The starting design was a 68-residue minibinder whose three helices lay against a patch of strands and loops on its target, an endolysin. All structures and binding effects described here were inferred by computation rather than observed.

Target sequence: MKSAFEKRALKKDVKPGAIMYEVFCVNGKKAEMGSKMIVTGFPRMHRGIGLFAKCITLYKDWDCHAEFSLDDRSMNGRNGYKFHAFFLTKEDAQAYIDEVNEDRLPPDMKERKEEQMKRKYPV

Starting design: GDPFEESKRLIKDLPPKDAKEFDKKRKATLNKFIRVLDSGKNVAAGIIEFIAEQSKLLKKYRKKAYGQ

Folding the sequences together gives this model.
């Protein structure tokens, strides 16, 4: 029984022309579909910070030229501290959103979720 | 540098008629790009074309706004 999180985009998927769908999840309690994103560059190291790639995000009738962290989206060999992720299809992104919002994550991810909630809402 | 920030500045700094014309052309360029993305065909070429068209548009209206 594998989580939809395992279908997330990874470093190997980050190349110019790739289209990704962001899942935004701050507190581990609710996940939302974020912006459609177009990758415009290959991953490159920001000295002392991590791997980043250039992109265009679409919001309403605007194009925002930005960069995203692969580490923050659990794309580079270890899980990020947040439940943010990118997916190559809307369907996979929605499946992950549903797992989070319906509290159907596997035990190891549920443990991660509880740890992040403690850090977000201390005491 | 940043096309998003420059576009917002141009809309503010251009005479009203030119600002409206620029914004209309900016949206048309973006919508053309979105249609390429929705088709799923030639997306990499579509990115290159979008960036080139956007750069050309910004150059034209930069001259209108600032004489550069």
């Amino acid at each position: 029984m594998k989580s939809a999180f395992e279908k997330r985009a990874l470093k190997k998927d980050v190349k110019p022309g790739a289209i990704m769908y962001e899942v935004f999840c701050v507190n581990g309690k609710k996940a939302e579909m974020g912006s459609k994103m177009i990758v415009t560059g290959f991953p490159r190291m920001h000295r002392g910070i991590g791997l980043f790639a250039k992109c265009i995000t679409l919001y309403k009738d605007w194009d925002c030229h930005a960069e995203f962290s692969l580490d923050d989206r659990s794309m580079n060999g270890r899980n990020g501290y947040k439940f943010h992720a990118f997916f190559l299809t809307k369907e996979d992104a929605q499946a992950y959103i549903d797992e989070v919002n319906e509290d159907r994550l596997p035990p190891d991810m549920k443990e991660r979720k509880e740890e992040q909630m403690k850090r977000k809402y201390p005491v | 540098g940043d096309p998003f920030e420059e576009s917002k500045r141009l809309i503010k700094d251009l005479p009203p008629k030119d600002a409206k014309e620029f914004d209309k052309k900016r949206k048309a360029t973006l919508n053309k790009f979105i249609r390429v993305l929705d088709s799923g065909k030639n997306v990499a070429a579509g990115i290159i074309e979008f960036i080139a068209e956007q750069s050309k548009l910004l150059k034209k209206y930069r001259k209108k706004a600032y004489g550069q």

Helix 1 of the binder gathered Phe4, Ser7, Lys8 and Ile11 around the target's Trp62 and set Pro3 against its His65. From helix 2, Arg26, Lys27 and Leu30 met the target's stretch from Asp61 to Asp63, while Phe33, Leu37 and Asp38 reached its Ile56, Ile38 and Lys36, respectively. Helix 3 placed Val43 on the target's Gly17, Ile47 on its Ile38 and Thr40, and Phe50 on its Ile56 and Asp63. The binder's Gln54 formed hydrogen bonds to the target's Asp63 and His65.

Each step made one replacement in the reference, meaning the best binder design up to that point.

## Step 1: Arg26 to Lys

Replacing Arg26 with Lys was predicted to weaken binding greatly. The arginine had hydrogen-bonded to the backbone of the target's Asp61 and rested against its Trp62, whereas the lysine variant could not be placed reliably on the target. Lysine kept the positive charge, which suggested that arginine's reach and flat guanidinium group mattered beyond charge alone.

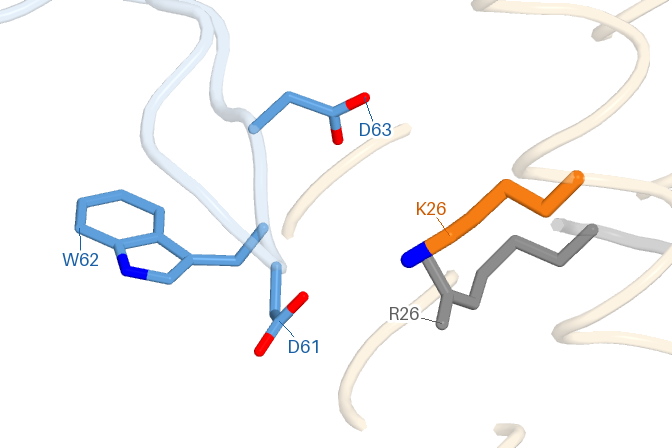
Arg26 to Lys near the target's Asp61, Trp62 and Asp63, with the old side chain in gray, the new one in orange and target residues in blue. Only one of the repeated predictions is pictured each time, with dashes for its possible hydrogen bonds; the text counts only contacts that most of the models share.

## Step 2: Phe4 to Met

The Phe4 to Met variant outperformed the reference in predicted binding and took its place. Phenylalanine had touched the target's Trp62; methionine kept that contact and also reached the target's Cys64. Elsewhere, the binder's Ile34 came to rest on the target's Leu58. A flexible nonpolar chain may have followed this surface more closely than a rigid ring could.

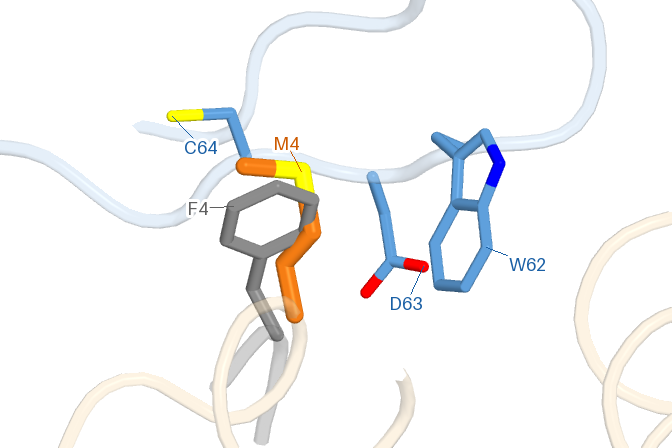
Phe4 to Met beside the target's Trp62, Asp63 and Cys64.

## Step 3: Thr29 to Ile

Next came Thr29 to Ile, whose computed binding was on par with that of the reference. Neither side chain at this helix 2 position made a lasting contact with the target, so the added nonpolar surface presumably had nothing to meet. Thr29 stayed.

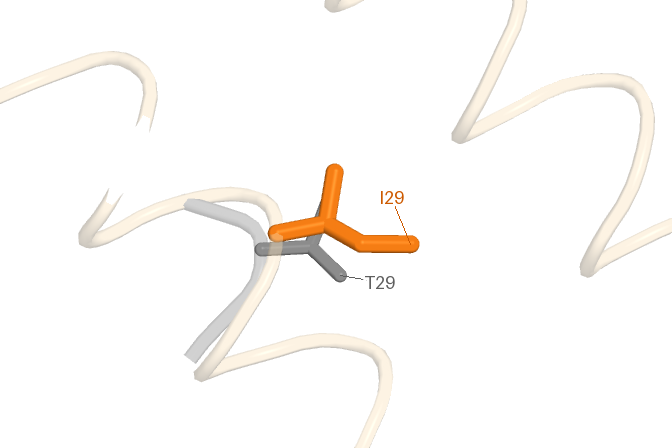
Thr29 to Ile, with no target residue near enough to be drawn.

## Step 4: Gln54 to His

The modelled effect of Gln54 to His was reduced engagement of the target. Glutamine's hydrogen bonds to the target's Asp63 and His65 gave way to only glancing contact with both. Histidine can also donate and accept hydrogen bonds, but its ring probably could not put those groups where the flexible amide had held them.

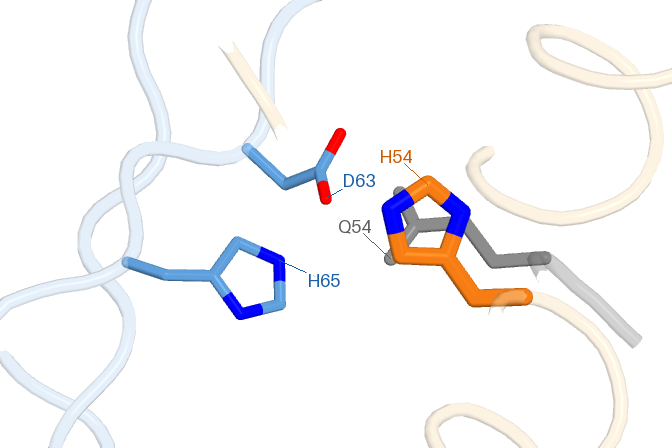
Gln54 to His facing the target's Asp63 and His65.

## Step 5: Leu30 to Trp

Changing Leu30 to Trp was predicted to weaken binding severely. Leucine had nestled against the target's Asp61, Trp62 and Asp63, in the middle of the interface. With tryptophan, no trustworthy arrangement of the complex emerged. The likeliest reading was that the indole was too large for this space.

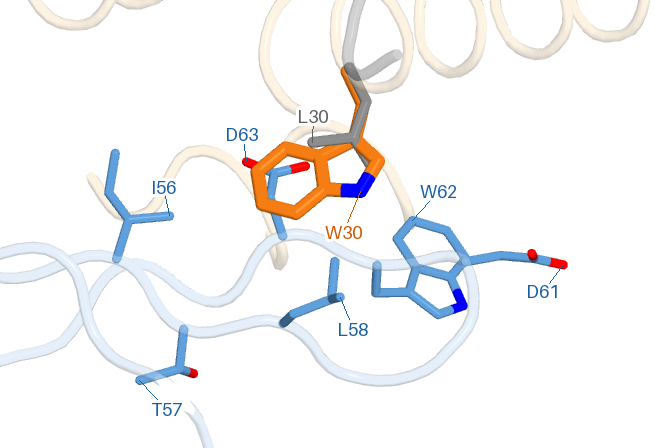
Leu30 to Trp among the target's Ile56, Leu58, Asp61, Trp62 and Asp63.

## Step 6: Val43 to Ser

The Val43 to Ser variant paralleled the reference in predicted binding and was not kept. Serine lay against the target's Gly17 as valine had, and the model gained a salt bridge between the binder's Asp38 and the target's Lys36. This end of helix 3 appeared to accept a small side chain of either polarity.

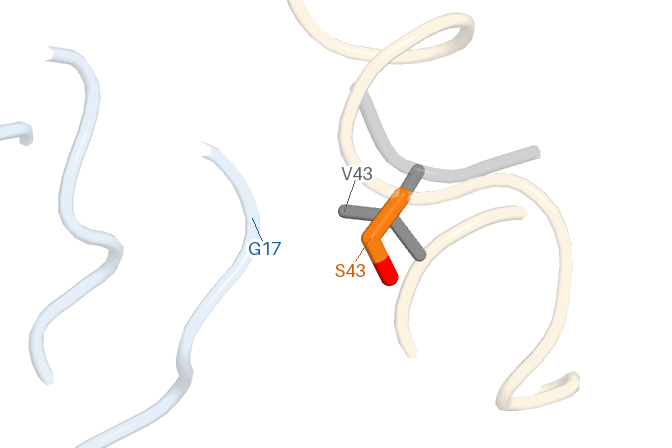
Val43 to Ser next to the target's Gly17.

## Step 7: Gln54 to Lys

For Gln54 to Lys, computed binding was weaker than that of the reference. Lysine formed a salt bridge with the target's Asp63 but gave up glutamine's hydrogen bonding to that residue and His65.

Other contacts shifted too. The binder's Phe33 gained the target's Ile38 and Leu58, and its Leu37 gained the target's Ile19. Meanwhile the binder's Ile11 left the target's Trp62, its Leu30 left the target's Asp63, and its Lys27 lost a salt bridge to the target's Asp61. The new charge pair apparently did not make up for the losses.

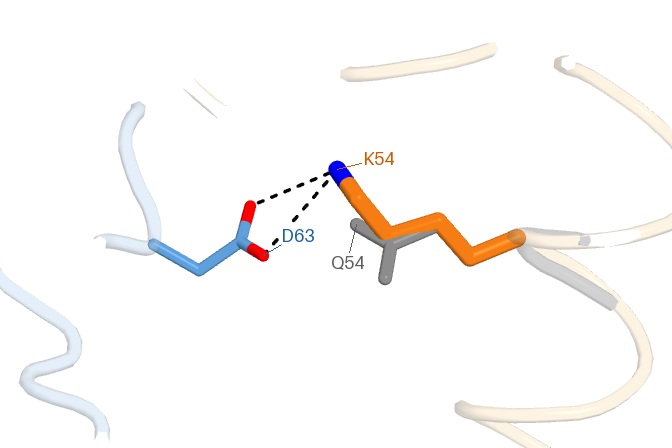
Gln54 to Lys at the target's Asp63, with the old binder laid onto the new pose.

## Step 8: Ile47 to Val

The predicted effect of Ile47 to Val was improved engagement, and Val47 joined Met4 in the reference. Isoleucine had touched the target's Ile38 and Thr40, while valine, one carbon smaller, kept only Thr40. The contacts did not explain the gain, although a smaller side chain may have let helix 3 settle more comfortably.

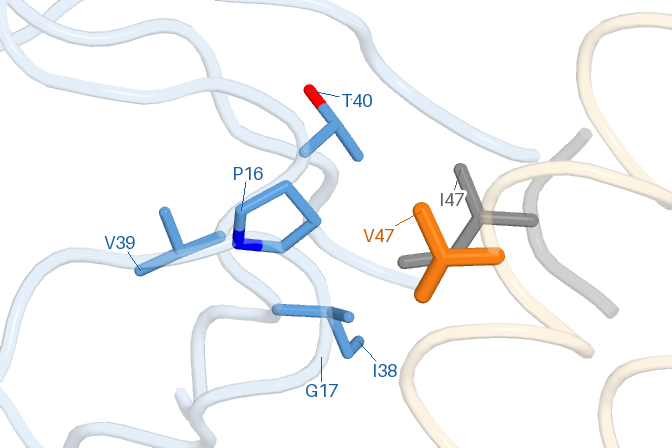
Ile47 to Val near the target's Pro16, Gly17, Ile38, Val39 and Thr40.

## Step 9: Phe50 to Tyr

Replacing Phe50 with Tyr was predicted to weaken binding. The ring still lay on the target's Ile56 and Asp63 and now hydrogen-bonded to that aspartate, but the binder's Leu30 lost its own contact with it. A hydroxyl must shed water to enter an interface, and that cost, together with the disturbed packing, may have outweighed the new bond.

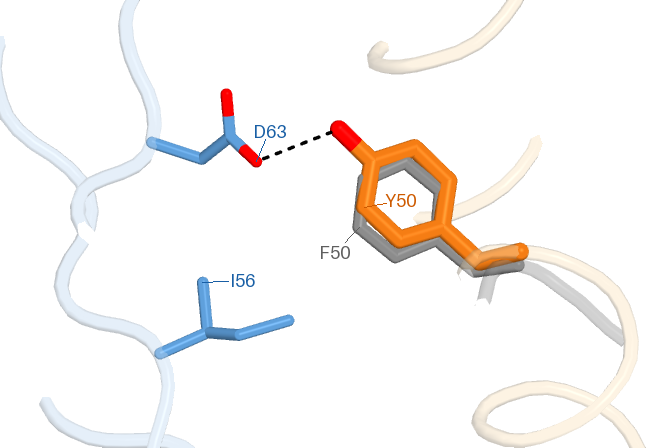
Phe50 to Tyr against the target's Ile56 and Asp63.

## Step 10: Lys8 to Leu

The Lys8 to Leu variant roughly matched the reference in modelled binding, so Lys8 remained. Both residues leaned on the target's Trp62. Lysine carries a hydrocarbon stem beneath its charge, which probably served the indole about as well as leucine did.

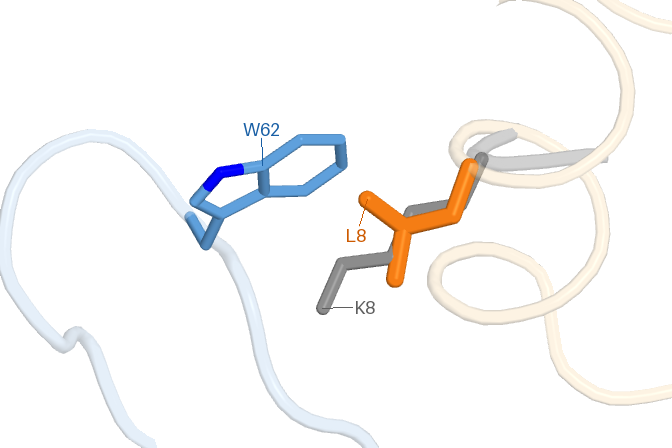
Lys8 to Leu beside the target's Trp62.

## Step 11: Arg26 to Tyr

With Arg26 to Tyr, expected binding was far weaker than that of the reference. The variant found no dependable placement, leaving no new contacts to interpret. An aromatic ring seemed no more able than lysine to reproduce arginine's combined hold on the target's Asp61 backbone and Trp62.

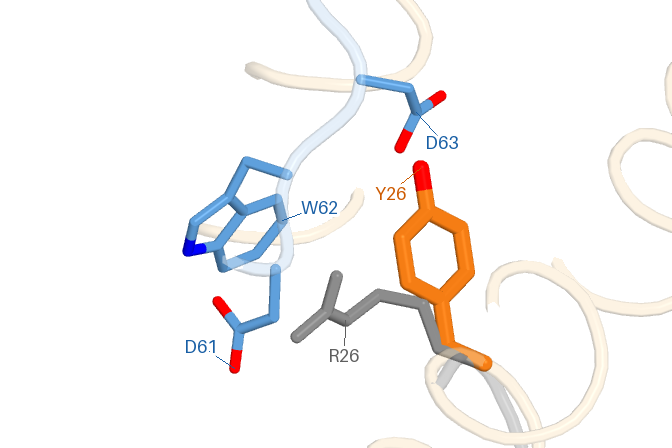
Arg26 to Tyr near the target's Asp61, Trp62 and Asp63, with the variant laid onto the earlier design's pose.

## Step 12: Asp2 to Gln

The computed effect of Asp2 to Gln was reduced engagement. Aspartate, in the loop before helix 1, had only grazed the target's His65; glutamine pressed against it and hydrogen-bonded to its backbone. The binder's Leu37 also gained the target's Ile19, and its Asp38 paired with the target's Lys36. However, the binder's Ile11 and Ile34 came away from the target's Trp62 and Leu58, respectively. That lost nonpolar packing may have been worth more than the additions.

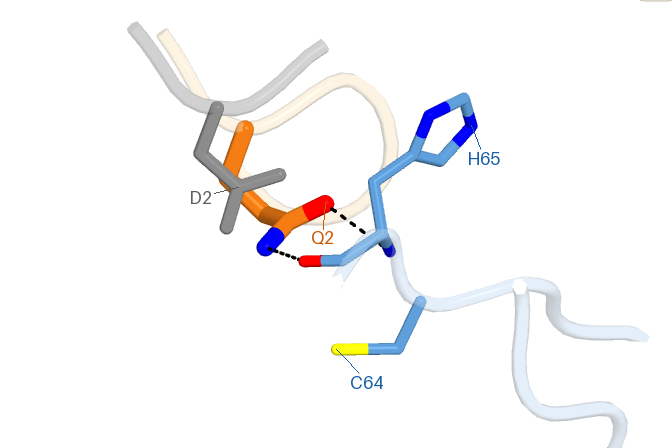
Asp2 to Gln alongside the target's Cys64 and His65.

## Step 13: Leu30 to His

Changing Leu30 to His was predicted to weaken binding. Histidine still met the target's Asp61 and Trp62 but no longer its Asp63, and the binder's Ile11 lost touch with the target's Trp62. A flat, polar ring probably filled this space less well than leucine's branched hydrocarbon.

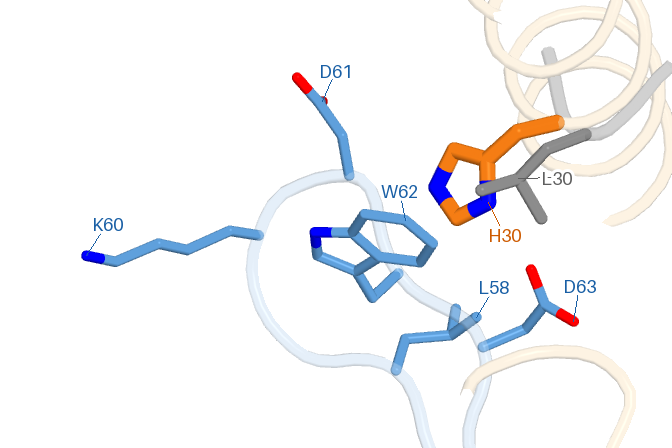
Leu30 to His among the target's Leu58, Lys60, Asp61, Trp62 and Asp63.

## Step 14: Phe33 to Trp

The Phe33 to Trp variant underperformed the reference in predicted binding. In the reference, phenylalanine only brushed the target's Ile38 and Ile56, whereas tryptophan sat firmly on both. The contacts therefore did not account for the result. Fitting the larger ring may have carried a cost in strain.

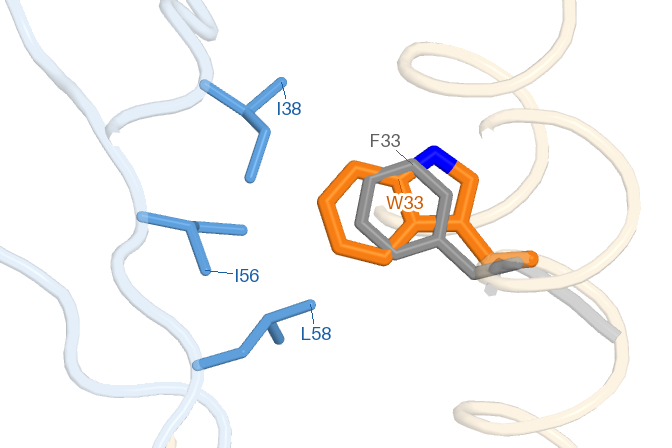
Phe33 to Trp by the target's Ile38, Ile56 and Leu58.

## Step 15: Pro3 to Phe

In the case of Pro3 to Phe, modelled binding was weaker than that of the reference. Proline had rested on the target's His65, but phenylalanine went to its Asp63 instead. The binder's Met4 lost the target's Cys64, and its Ile11 lost the target's Trp62. Proline suits the first turn of a helix, and a bulky ring there may have disturbed the seating of helix 1.

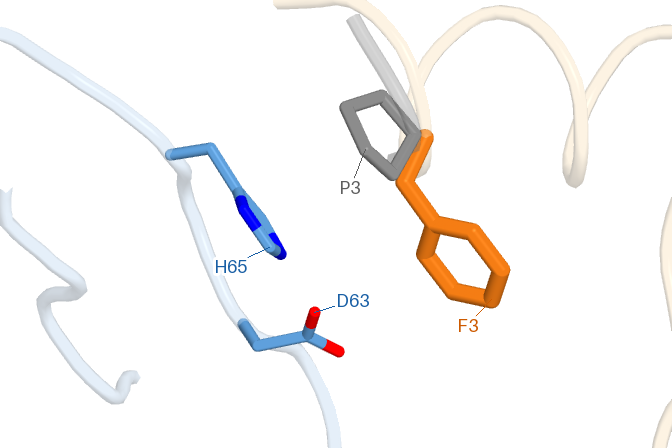
Pro3 to Phe near the target's Asp63 and His65.

## Step 16: Val43 to Met

The predicted effect of Val43 to Met was improved engagement, and Met43 was carried forward with Met4 and Val47. Methionine kept the contact with the target's Gly17 and extended to its Ile19. Neither valine nor serine had reached that nonpolar side chain, so the extra length plausibly explained the gain.

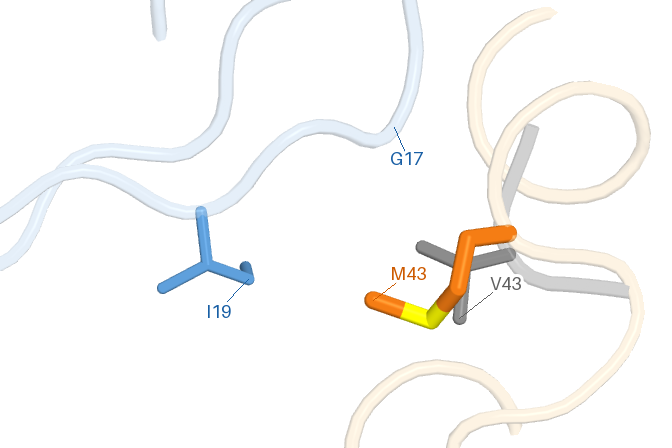
Val43 to Met beside the target's Gly17 and Ile19.

## Step 17: Arg62 to Gln

Replacing the binder's Arg62 with Gln was predicted to leave binding about the same. Neither residue at this helix 3 position held a stable contact with the target, which probably explained why removing the charge mattered so little. The arginine was retained.

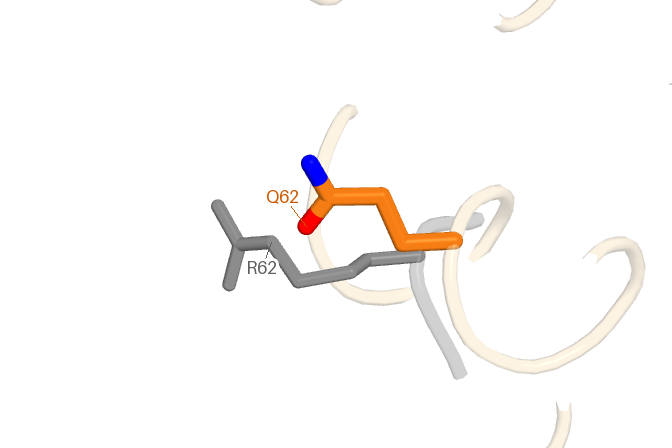
Arg62 to Gln, with no target residue close enough to appear.

## The final design

The best design of the series carried Phe4 to Met, Ile47 to Val and Val43 to Met. Its predicted binding was far better than that of the start, and its interface was modelled with confidence.

Final design: GDPMEESKRLIKDLPPKDAKEFDKKRKATLNKFIRVLDSGKNMAAGVIEFIAEQSKLLKKYRKKAYGQ

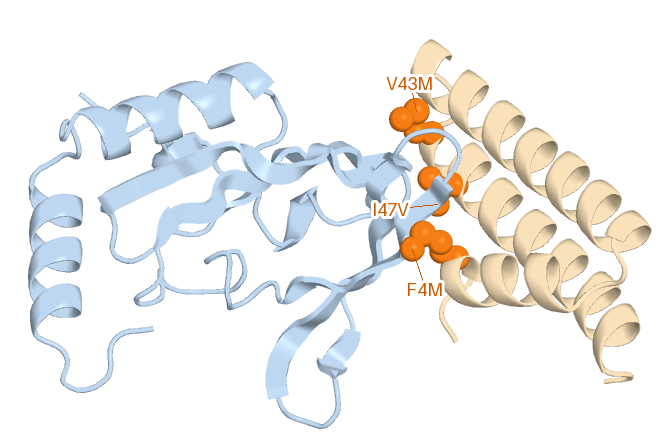
The whole final complex, with the target in pale blue, the binder in pale orange and the side chains that differ from the start as orange spheres.

## What the predictions favored

The predictions favored a binder fitted closely around the target's stretch from Asp61 to His65. Binder positions 26 and 30 were the most sensitive: the first called for arginine against the target's Asp61 backbone and Trp62, and the second for a medium-sized aliphatic side chain, leucine. The binder also did best with glutamine's neutral amide at 54, spanning the target's Asp63 and His65, with proline at 3, and with phenylalanine at 33 and 50.

Around that core, the models preferred nonpolar side chains of suitable length: flexible methionines at binder positions 4 and 43, reaching the target's Cys64 and Ile19, and a compact valine at 47 on its Thr40. Binder positions 8, 29 and 62 were indifferent to the single replacement tried at each.

The predictions argued against enlarging the side chain at binder positions 3, 30, 33 or 50, and against assuming that a similar charge or polarity could stand in for the binder's Arg26 or Gln54. Loss of contact between the binder's Ile11 and the target's Trp62 repeatedly accompanied weaker predicted binding, and a new hydrogen bond or salt bridge was not favored when it came at the expense of existing packing.